Substitutions in a minibinder against NusG

The starting design is a 94-residue minibinder that sits with helices 3 and 5 against strands and loops near the C-terminal end of its target, the transcription termination/antitermination protein NusG from Desulfurobacteriaceae. All structures and binding outcomes here are computed, not measured.

Target sequence: MEEKKWYSLHVQSGFENRVKANILKALKEEGLENKVEEIFIPAVEKVIFKVAGKEKGEIPLRGEPRIHEIEGEEGKKVVFKIEDGKVWVESCECEKKKCIPDKPIEKIGQKIKCPENKVEAKIELRDKLYPGYIFIKADLDKNVQSTIRRVPRVLGFVSAGGKPVVVPEAEIQAMRERLKKGVPKIKKLKFDIGDKVKIKEGPFIGFEGSISEIDPEREKIIVLVNIFDRQTPVELEFDQIEKIS

Starting binder sequence: RLRLNKEELEKMNPEEKRAFYREYVRDMAKDREYQIYHNQAVASGAQAGLDNITEEQVERFNEVFEVDFDLEQVKDAAIGLVDAMFEVQEEERQ

Backbone model:
């Protein structure tokens, strides 16, 4: 019994999901599908909303059930429901209702369109930790390697001394944990680095400074406050500051 | 309510003075409007820079804190208060 190990594969950036699908297809055609346990793309599945071709927002595909309302080009609303990794139209102010599909969408690349409102929802991968790299847990014998290398847009295995390098399981777990921490809550940051702010809570209430760092995952901000001719970092939360015009 | 007092501050060793300023910062925080009013007087001088503190800022500090400090005494108090603000913030984060 041979132990399957993780390897890193360099692929053309932007094609990670297509390469994954094509690797699985190629391995099945060669009778090698049992040699691969998992292909992991360190990224987040998201629903991307567009109105008239312009991106208007994104929300996670996974997590608690959500309702998301999008206003179309002429002010008519489309309400999407996201639950259990599936997306569908809950309601729509359009007259023809052609945007209500028979089945929810659930796979990367699938989309729902409301032509009357020019609204689209599409499932995509976002927030990639390593663009252009995917990870494969496999019994990586010469036949498996050869099959994978022939897939379009595969650039090669990450190698040392001509030999694919094994990625420790702990590194894969660390990537999974970073993605969990990076899954965004349904809200957008209203602050950018360099913004001038006034502190409205805490011991420094009334002081002013500029944002130098933002950690959206922890909802923390570093504000540089000029105190006695020194730029001094003050760690604050988003609700403890307000922008100055 | 705690007050700044010139004679009492002069009697304190450095560690006693730091402890007093921490207590003063905590006391100010009991009333948000009081805290804002006092902090604005400190901030105008502290953010202008030590060499740029004007007589108007010294007068405002004295008015707000109800003291009769000269420029050097205002600088010393502002430093002590700001240092205490950092210490109180660190305590609250733990």
């Amino acid at each position: 019994m041979e132990e399957k190990k993780w390897y890193s594969l360099h692929v053309q950036s932007g094609f990670e999901n297509r390469v994954k699908a094509n690797i699985l297809k190629a391995l099945k055609e060669e009778g090698l599908e049992n040699k691969v346990e998992e292909i992991f793309i360190p990224a987040v599945e998201k629903v991307i909303f567009k109105v008239a071709g312009k991106e208007k927002g994104e929300i996670p595909l996974r997590g608690e059930p959500r309702i998301h309302e999008i206003e179309g080009e002429e002010g008519k609303k489309v309400v999407f429901k996201i639950e259990d990794g599936k997306v569908w139209v809950e309601s729509c102010e359009c007259e023809k209702k052609k945007c209500i599909p028979d089945k929810p969408i659930e796979k990367i690349g699938q989309k729902i369109k409301c032509p009357e409102n020019k609204v689209e929802a599409k499932i995509e991968l976002r927030d990639k930790l390593y663009p252009g790299y995917i990870f494969i847990k496999a019994d990586l014998d010469k036949n498996v390697q050869s099959t994978i290398r022939r897939v379009p847009r595969v650039l090669g295995f990450v190698s040392a001394g001509g030999k694919p390098v094994v990625v420790p399981e702990a590194e894969i777990q660390a990537m999974r944990e970073r993605l969990k921490k990076g899954v965004p809550k349904i809200k957008k940051l209203k602050f950018d680095i360099g913004d001038k702010v006034k502190i409205k809570e805490g011991p420094f209430i009334g002081f002013e400074g500029s944002i130098s760092e933002i950690d959206p995952e922890r909802e923390k901000i570093i504000v540089l406050v000029n105190i006695f001719d020194r730029q001094t970092p003050v760690e604050l939360e988003f609700d403890q500051i307000e922008k100055i015009s | 309510r705690l007050r700044l007092n010139k004679e009492e501050l002069e009697k304190m060793n450095p560690e006693e003075k730091r402890a007093f300023y921490r207590e003063y910062v905590r006391d100010m925080a009991k009333d948000r409007e009081y805290q804002i009013y006092h902090n604005q007087a400190v901030a105008s001088g502290a953010q202008a820079g030590l060499d740029n503190i004007t007589e108007e800022q010294v007068e405002r500090f004295n008015e707000v804190f109800e003291v009769d400090f000269d420029l050097e005494q205002v600088k010393d108090a502002a430093i002590g208060l700001v240092d205490a603000m950092f210490e109180v913030q660190e305590e609250e984060r733990q």

Binder helix 3 runs past the target's Ile205, Phe207 and Phe228, hydrogen bonding to the target backbone along the way. Helix 5 covers a mostly nonpolar surface that includes the target's Pro203, Phe204 and Ile227, and binder Arg93 forms a salt bridge with target Glu235. Each mutant is made from and compared with the parent sequence, meaning the best design up to that point.

F86L with E92W: a better binder, by prediction. In helix 5, Phe86 lies against target Phe204, Ile227, Thr232 and Val234. The smaller Leu86 keeps Phe204 and Thr232, and binder Gln89 picks up Val234. Glu92 only grazes target Pro203, whereas Trp92 rests on Gly202 and Pro203. An indole plausibly suits this glycine-proline surface better than a carboxylate, but neither substitution is tested alone, so the credit cannot be divided. Both enter the parent sequence.

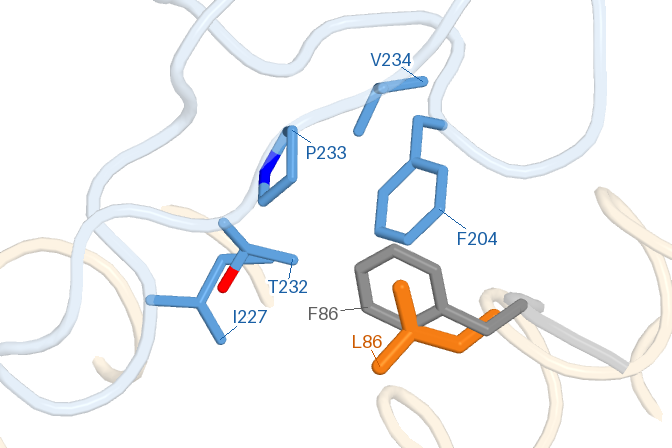
F86L, with the old side chain in gray, the new one in orange, and target Phe204, Ile227, Thr232 and Val234 in blue. The close-ups each come from a single predicted structure, whose polar contacts are dashed; the text counts only contacts that most of the models share.

V82I in the binder is expected to leave affinity about the same. Val82, in helix 5, meets target Phe207, Ile227 and Phe228, and isoleucine keeps all but Phe228. The extra methyl group seems to fit without adding anything, and Val82 stays.

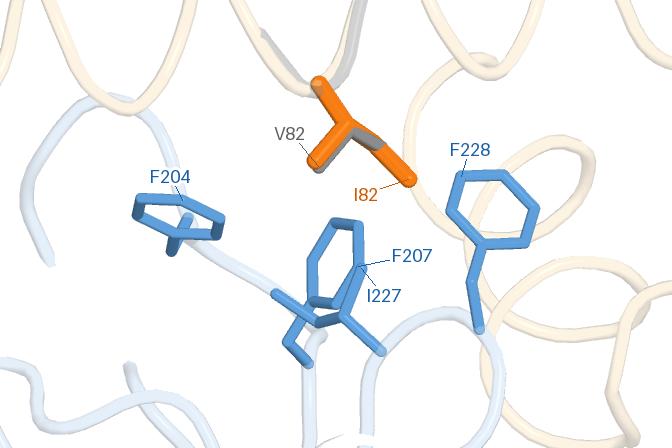
V82I beside target Phe204, Phe207, Ile227 and Phe228.

With N39F, the binder is predicted to hold the target far more loosely. Asn39, in helix 3, hydrogen bonds to the backbone of target Pro203 and Ile205 and lies against Ile205 and Phe207. The mutant cannot be placed reliably, so its contacts are unknown. A phenyl ring cannot supply those bonds, which may explain the loss. Asn39 is kept.

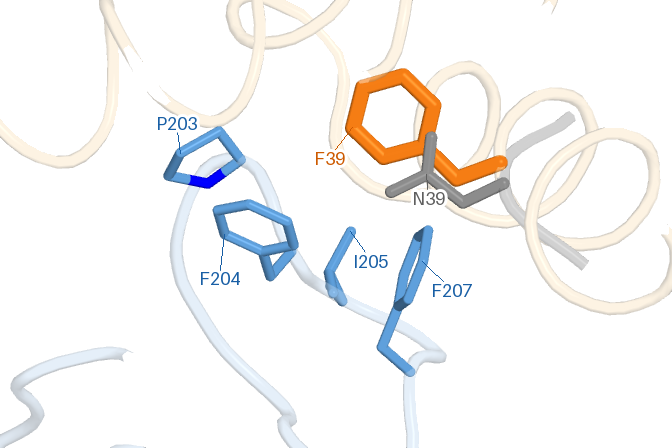
N39F with target Pro203, Phe204, Ile205 and Phe207.

V82Y: a worse binder in the model. Tyrosine gives up valine's contacts with target Phe207 and Phe228, keeps Ile227, and reaches Phe204, Arg230 and Thr232, hydrogen bonding to the threonine. The ring is probably too large for the space that valine or isoleucine fills, and the substitution is dropped.

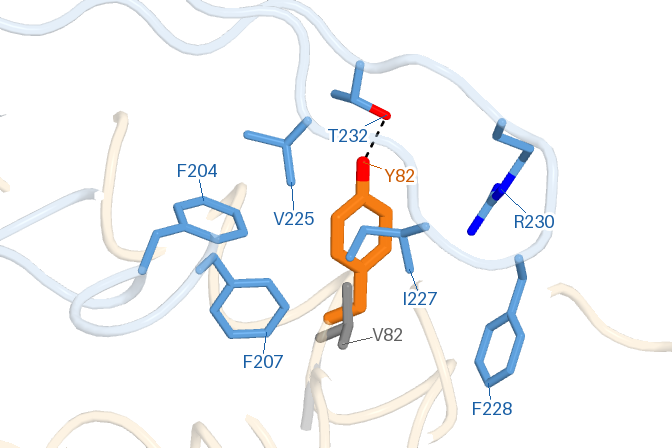
V82Y among target Phe204, Phe207, Ile227, Phe228, Arg230 and Thr232.

R32K is expected to leave affinity for the target intact. Arg32, in helix 3, hydrogen bonds to the backbone of target Lys200. Lysine instead forms a salt bridge with Glu201, and both side chains lean on Ile205. One polar contact appears to stand in for the other, and the parent sequence is unchanged.

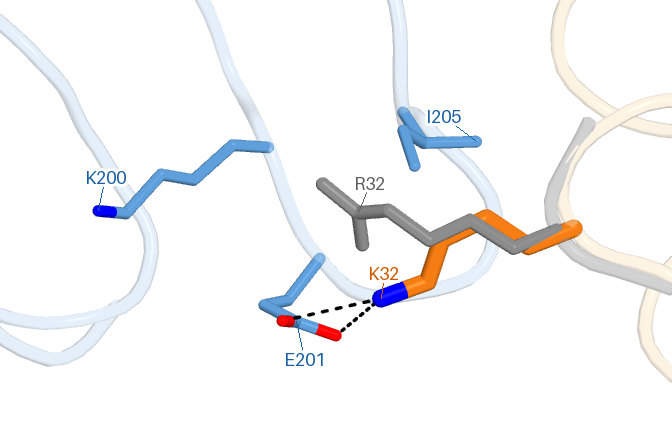
R32K near target Lys200, Glu201 and Ile205.

The R32L mutant is predicted to bind much like the parent sequence. Leucine loses the bond to target Lys200 and only brushes Ile205, which suggests that neither a positive charge nor a polar contact matters much here. Arg32 remains.

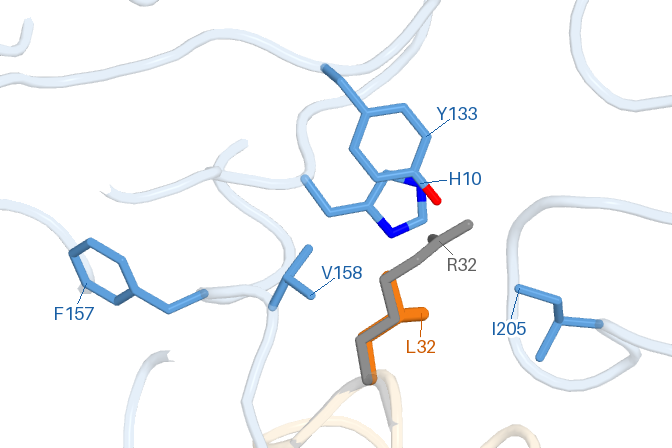
R32L, with the old binder laid onto the new pose and target His10, Tyr133, Phe157, Val158 and Ile205 drawn.

L86I: no appreciable change in predicted binding. Both isomers touch target Phe204 and Thr232, so this spot seems indifferent to where a medium-sized aliphatic side chain branches. Leu86 stays.

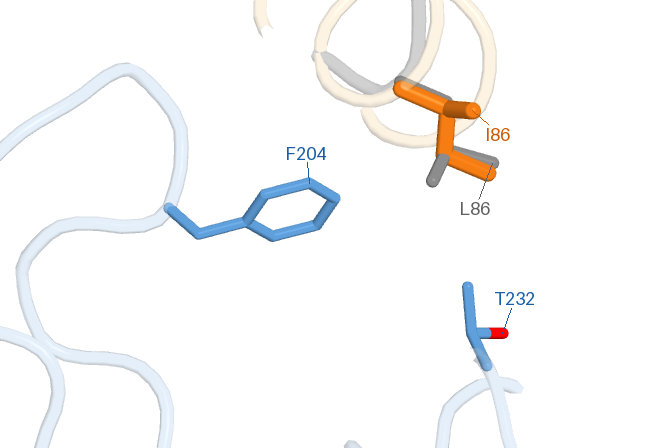
L86I beside target Phe204 and Thr232.

Q89H in the binder is expected to raise affinity for the target. At this helix 5 position, glutamine and histidine alike contact target Pro203, Phe204 and Val234 and hydrogen bond to the Glu235 backbone, so the contacts do not explain the gain. A flat, less flexible ring may fit these nonpolar neighbors better while preserving the bond. His89 joins the parent sequence.

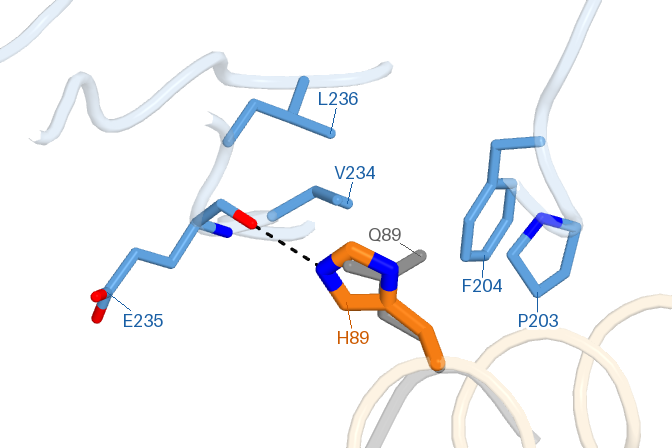
Q89H among target Pro203, Phe204, Val234, Glu235 and Leu236.

With I79V, modelled binding is about as tight as before. Either side chain reaches target Phe228 from helix 5, while binder Val82 trades contact with Phe207 for Phe228. The missing methyl group seems to cost little, but the substitution is not adopted.

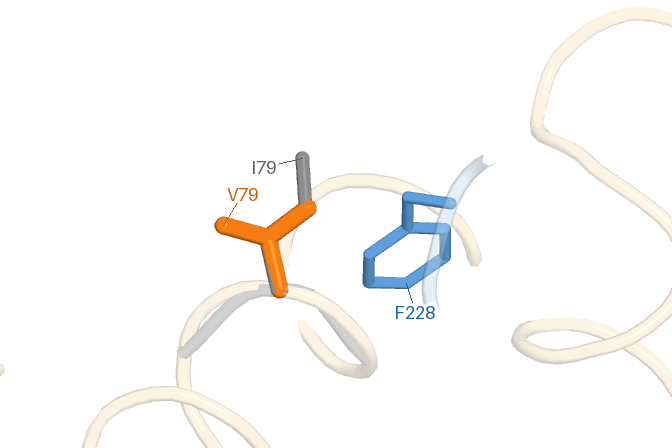
I79V and target Phe228, with the old binder laid onto the new pose.

Q47L: a far worse binder, by prediction. Gln47, in helix 3, lies on target Phe207 and hydrogen bonds to the backbone of Glu208 and Asn226. Leucine makes only glancing contact with Asn226, and binder Val82 also loses Phe207. Losing the backbone bonds along with this packing is the likely cause. Gln47 is retained.

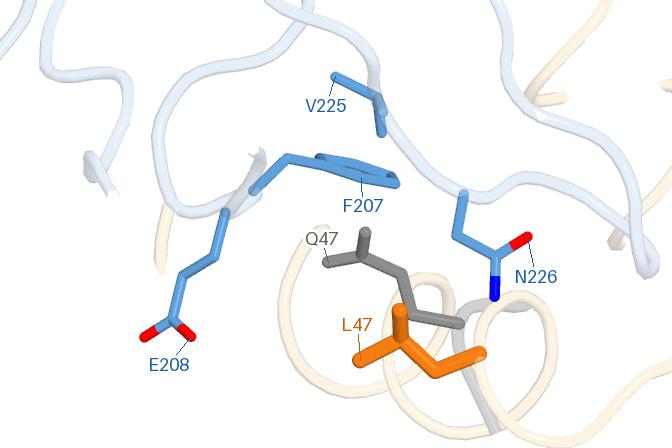
Q47L with target Phe207, Glu208, Val225 and Asn226.

L50I is expected to have little effect on affinity. In both versions, this binder loop residue rests against target Phe228 and hydrogen bonds to Asp229 through its own backbone, a bond that need not depend on side-chain branching. Leu50 stays.

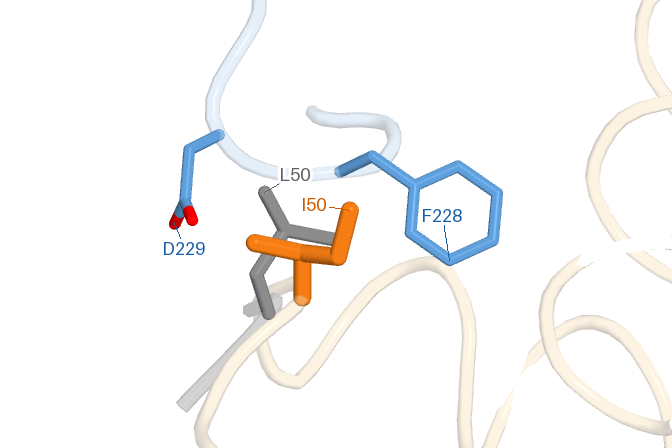
L50I next to target Phe228 and Asp229.

The N39D mutant is predicted to bind far more weakly. Aspartate still touches target Ile205, but loses Phe207 and the bonds to the Pro203 and Ile205 backbone. It is nearly the shape of asparagine, so chemistry is the probable cause: a carboxylate cannot donate to backbone carbonyls and is costly to bury. The substitution is discarded.

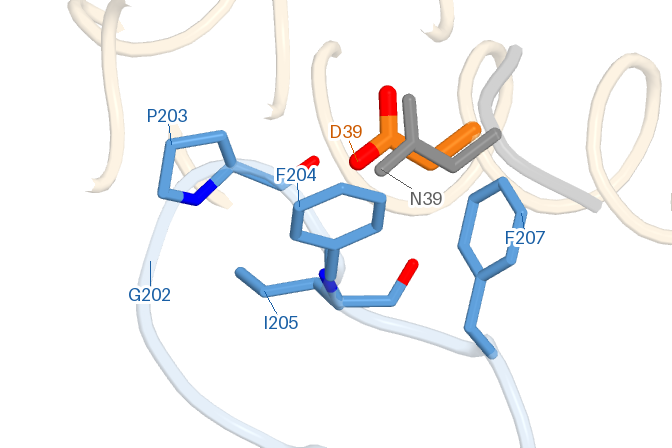
N39D with target Gly202, Pro203, Phe204, Ile205 and Phe207.

N39W: a far worse binder in the model. Tryptophan keeps the bond to target Pro203 and still lies on Ile205, but loses the Ile205 backbone bond and the Phe207 contact. Taken with the other variants, this suggests that the site needs a compact amide and that a donor alone is not enough. Asn39 remains.

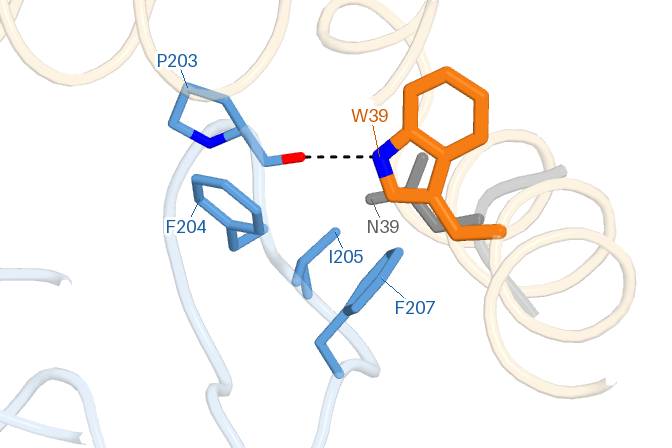
N39W beside target Pro203, Phe204, Ile205 and Phe207.

G45I in the binder is expected to increase affinity. Glycine and isoleucine both scarcely reach target Phe228, so the contacts offer no explanation. Replacing a flexible glycine may steady helix 3 just where binder Ala46 and Gln47 meet the target. Ile45 enters the parent sequence.

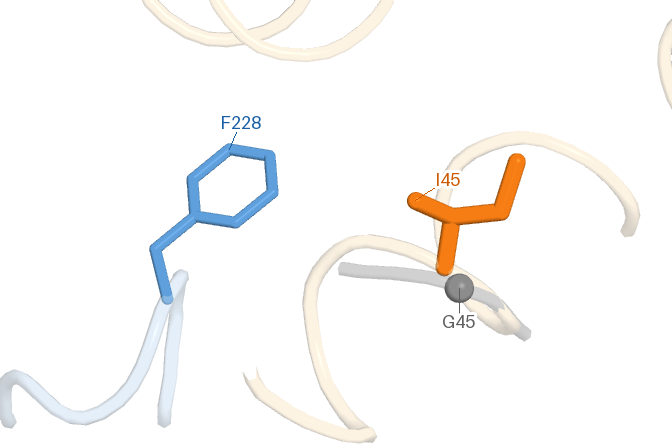
G45I near target Phe228.

With A46P, the binder is predicted to hold the target more loosely. Ala46 touches target Phe228, and their backbones share a hydrogen bond. Proline contacts Ile227 and Phe228 but lacks that bond, and binder Gln47 loses its hold on Phe207 and Asn226. Binder Trp92 gains target Glu201, Gly202 and Gln240, apparently without making up the difference. Proline has no backbone NH and may distort helix 3. Ala46 is kept.

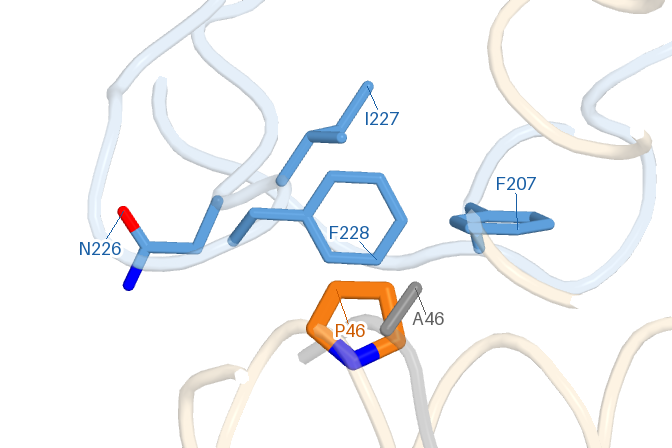
A46P with target Phe207, Asn226, Ile227 and Phe228.

Q47Y: essentially no change in predicted binding. Tyrosine preserves the contact with target Phe207 and the bond to the Glu208 backbone, and now bonds to Asn226 through its own backbone. Binder Ala46 also gains target Ile227, and Trp92 gains Glu201 and Gly202. Unlike leucine, tyrosine can both pack and hydrogen bond, which may be why it is tolerated. Gln47 stays.

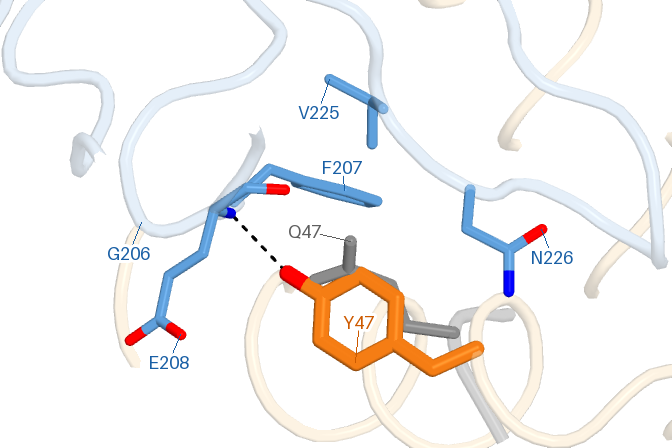
Q47Y among target Gly206, Phe207, Glu208, Val225 and Asn226.

I79V, now in the parent sequence carrying Ile45, is expected to leave affinity intact. Valine again keeps the contact with target Phe228, while binder Ala78 loses Phe228 and Trp92 gains target Gly202. These shifts appear to matter little, and Ile79 remains.

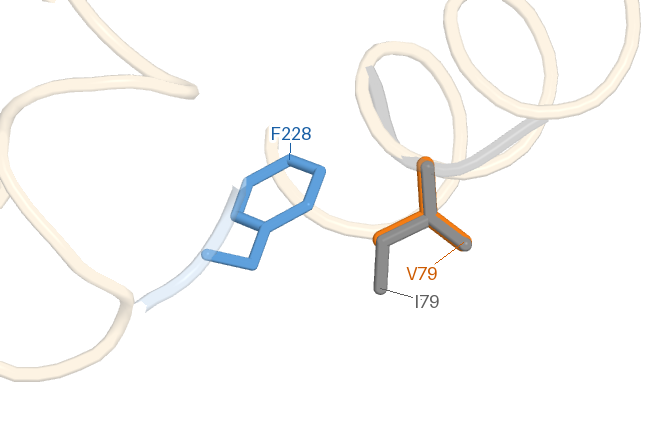
I79V beside target Phe228.

The best design overall carries G45I, F86L, Q89H and E92W. It is predicted to bind far better than the starting design, and its interface is modelled with confidence.

Final binder sequence: RLRLNKEELEKMNPEEKRAFYREYVRDMAKDREYQIYHNQAVASIAQAGLDNITEEQVERFNEVFEVDFDLEQVKDAAIGLVDAMLEVHEEWRQ

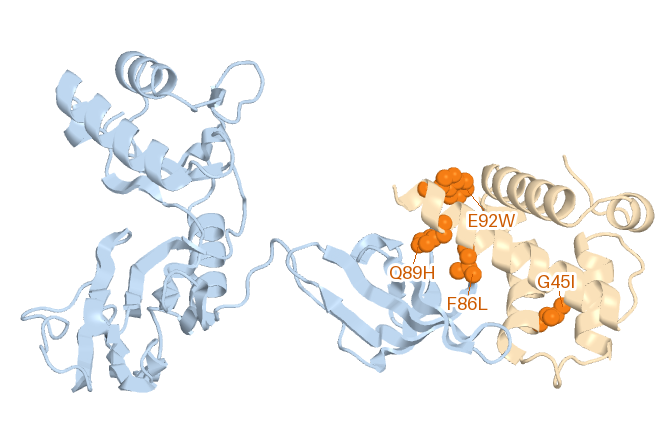
The final complex, with the target in pale blue, the binder in pale orange, and side chains that differ from the start as orange spheres.

Against this target, the predictions favor a binder that hydrogen bonds to exposed backbone while covering the nonpolar side chains beside it. In binder helix 3, that means asparagine at 39, alanine over proline at 46, and glutamine or tyrosine at 47 to lie on target Phe207 and bond to Glu208. Isoleucine is preferred to glycine at binder position 45. In helix 5, they favor valine or isoleucine at 82, histidine at 89, and leucine or isoleucine at 86 together with tryptophan at 92. Binder positions 50 and 79 accept similar aliphatic residues, and 32 can do without its charge. The changes to avoid are an aromatic or acidic residue at 39, leucine at 47, proline at 46 and a ring as large as tyrosine's at 82.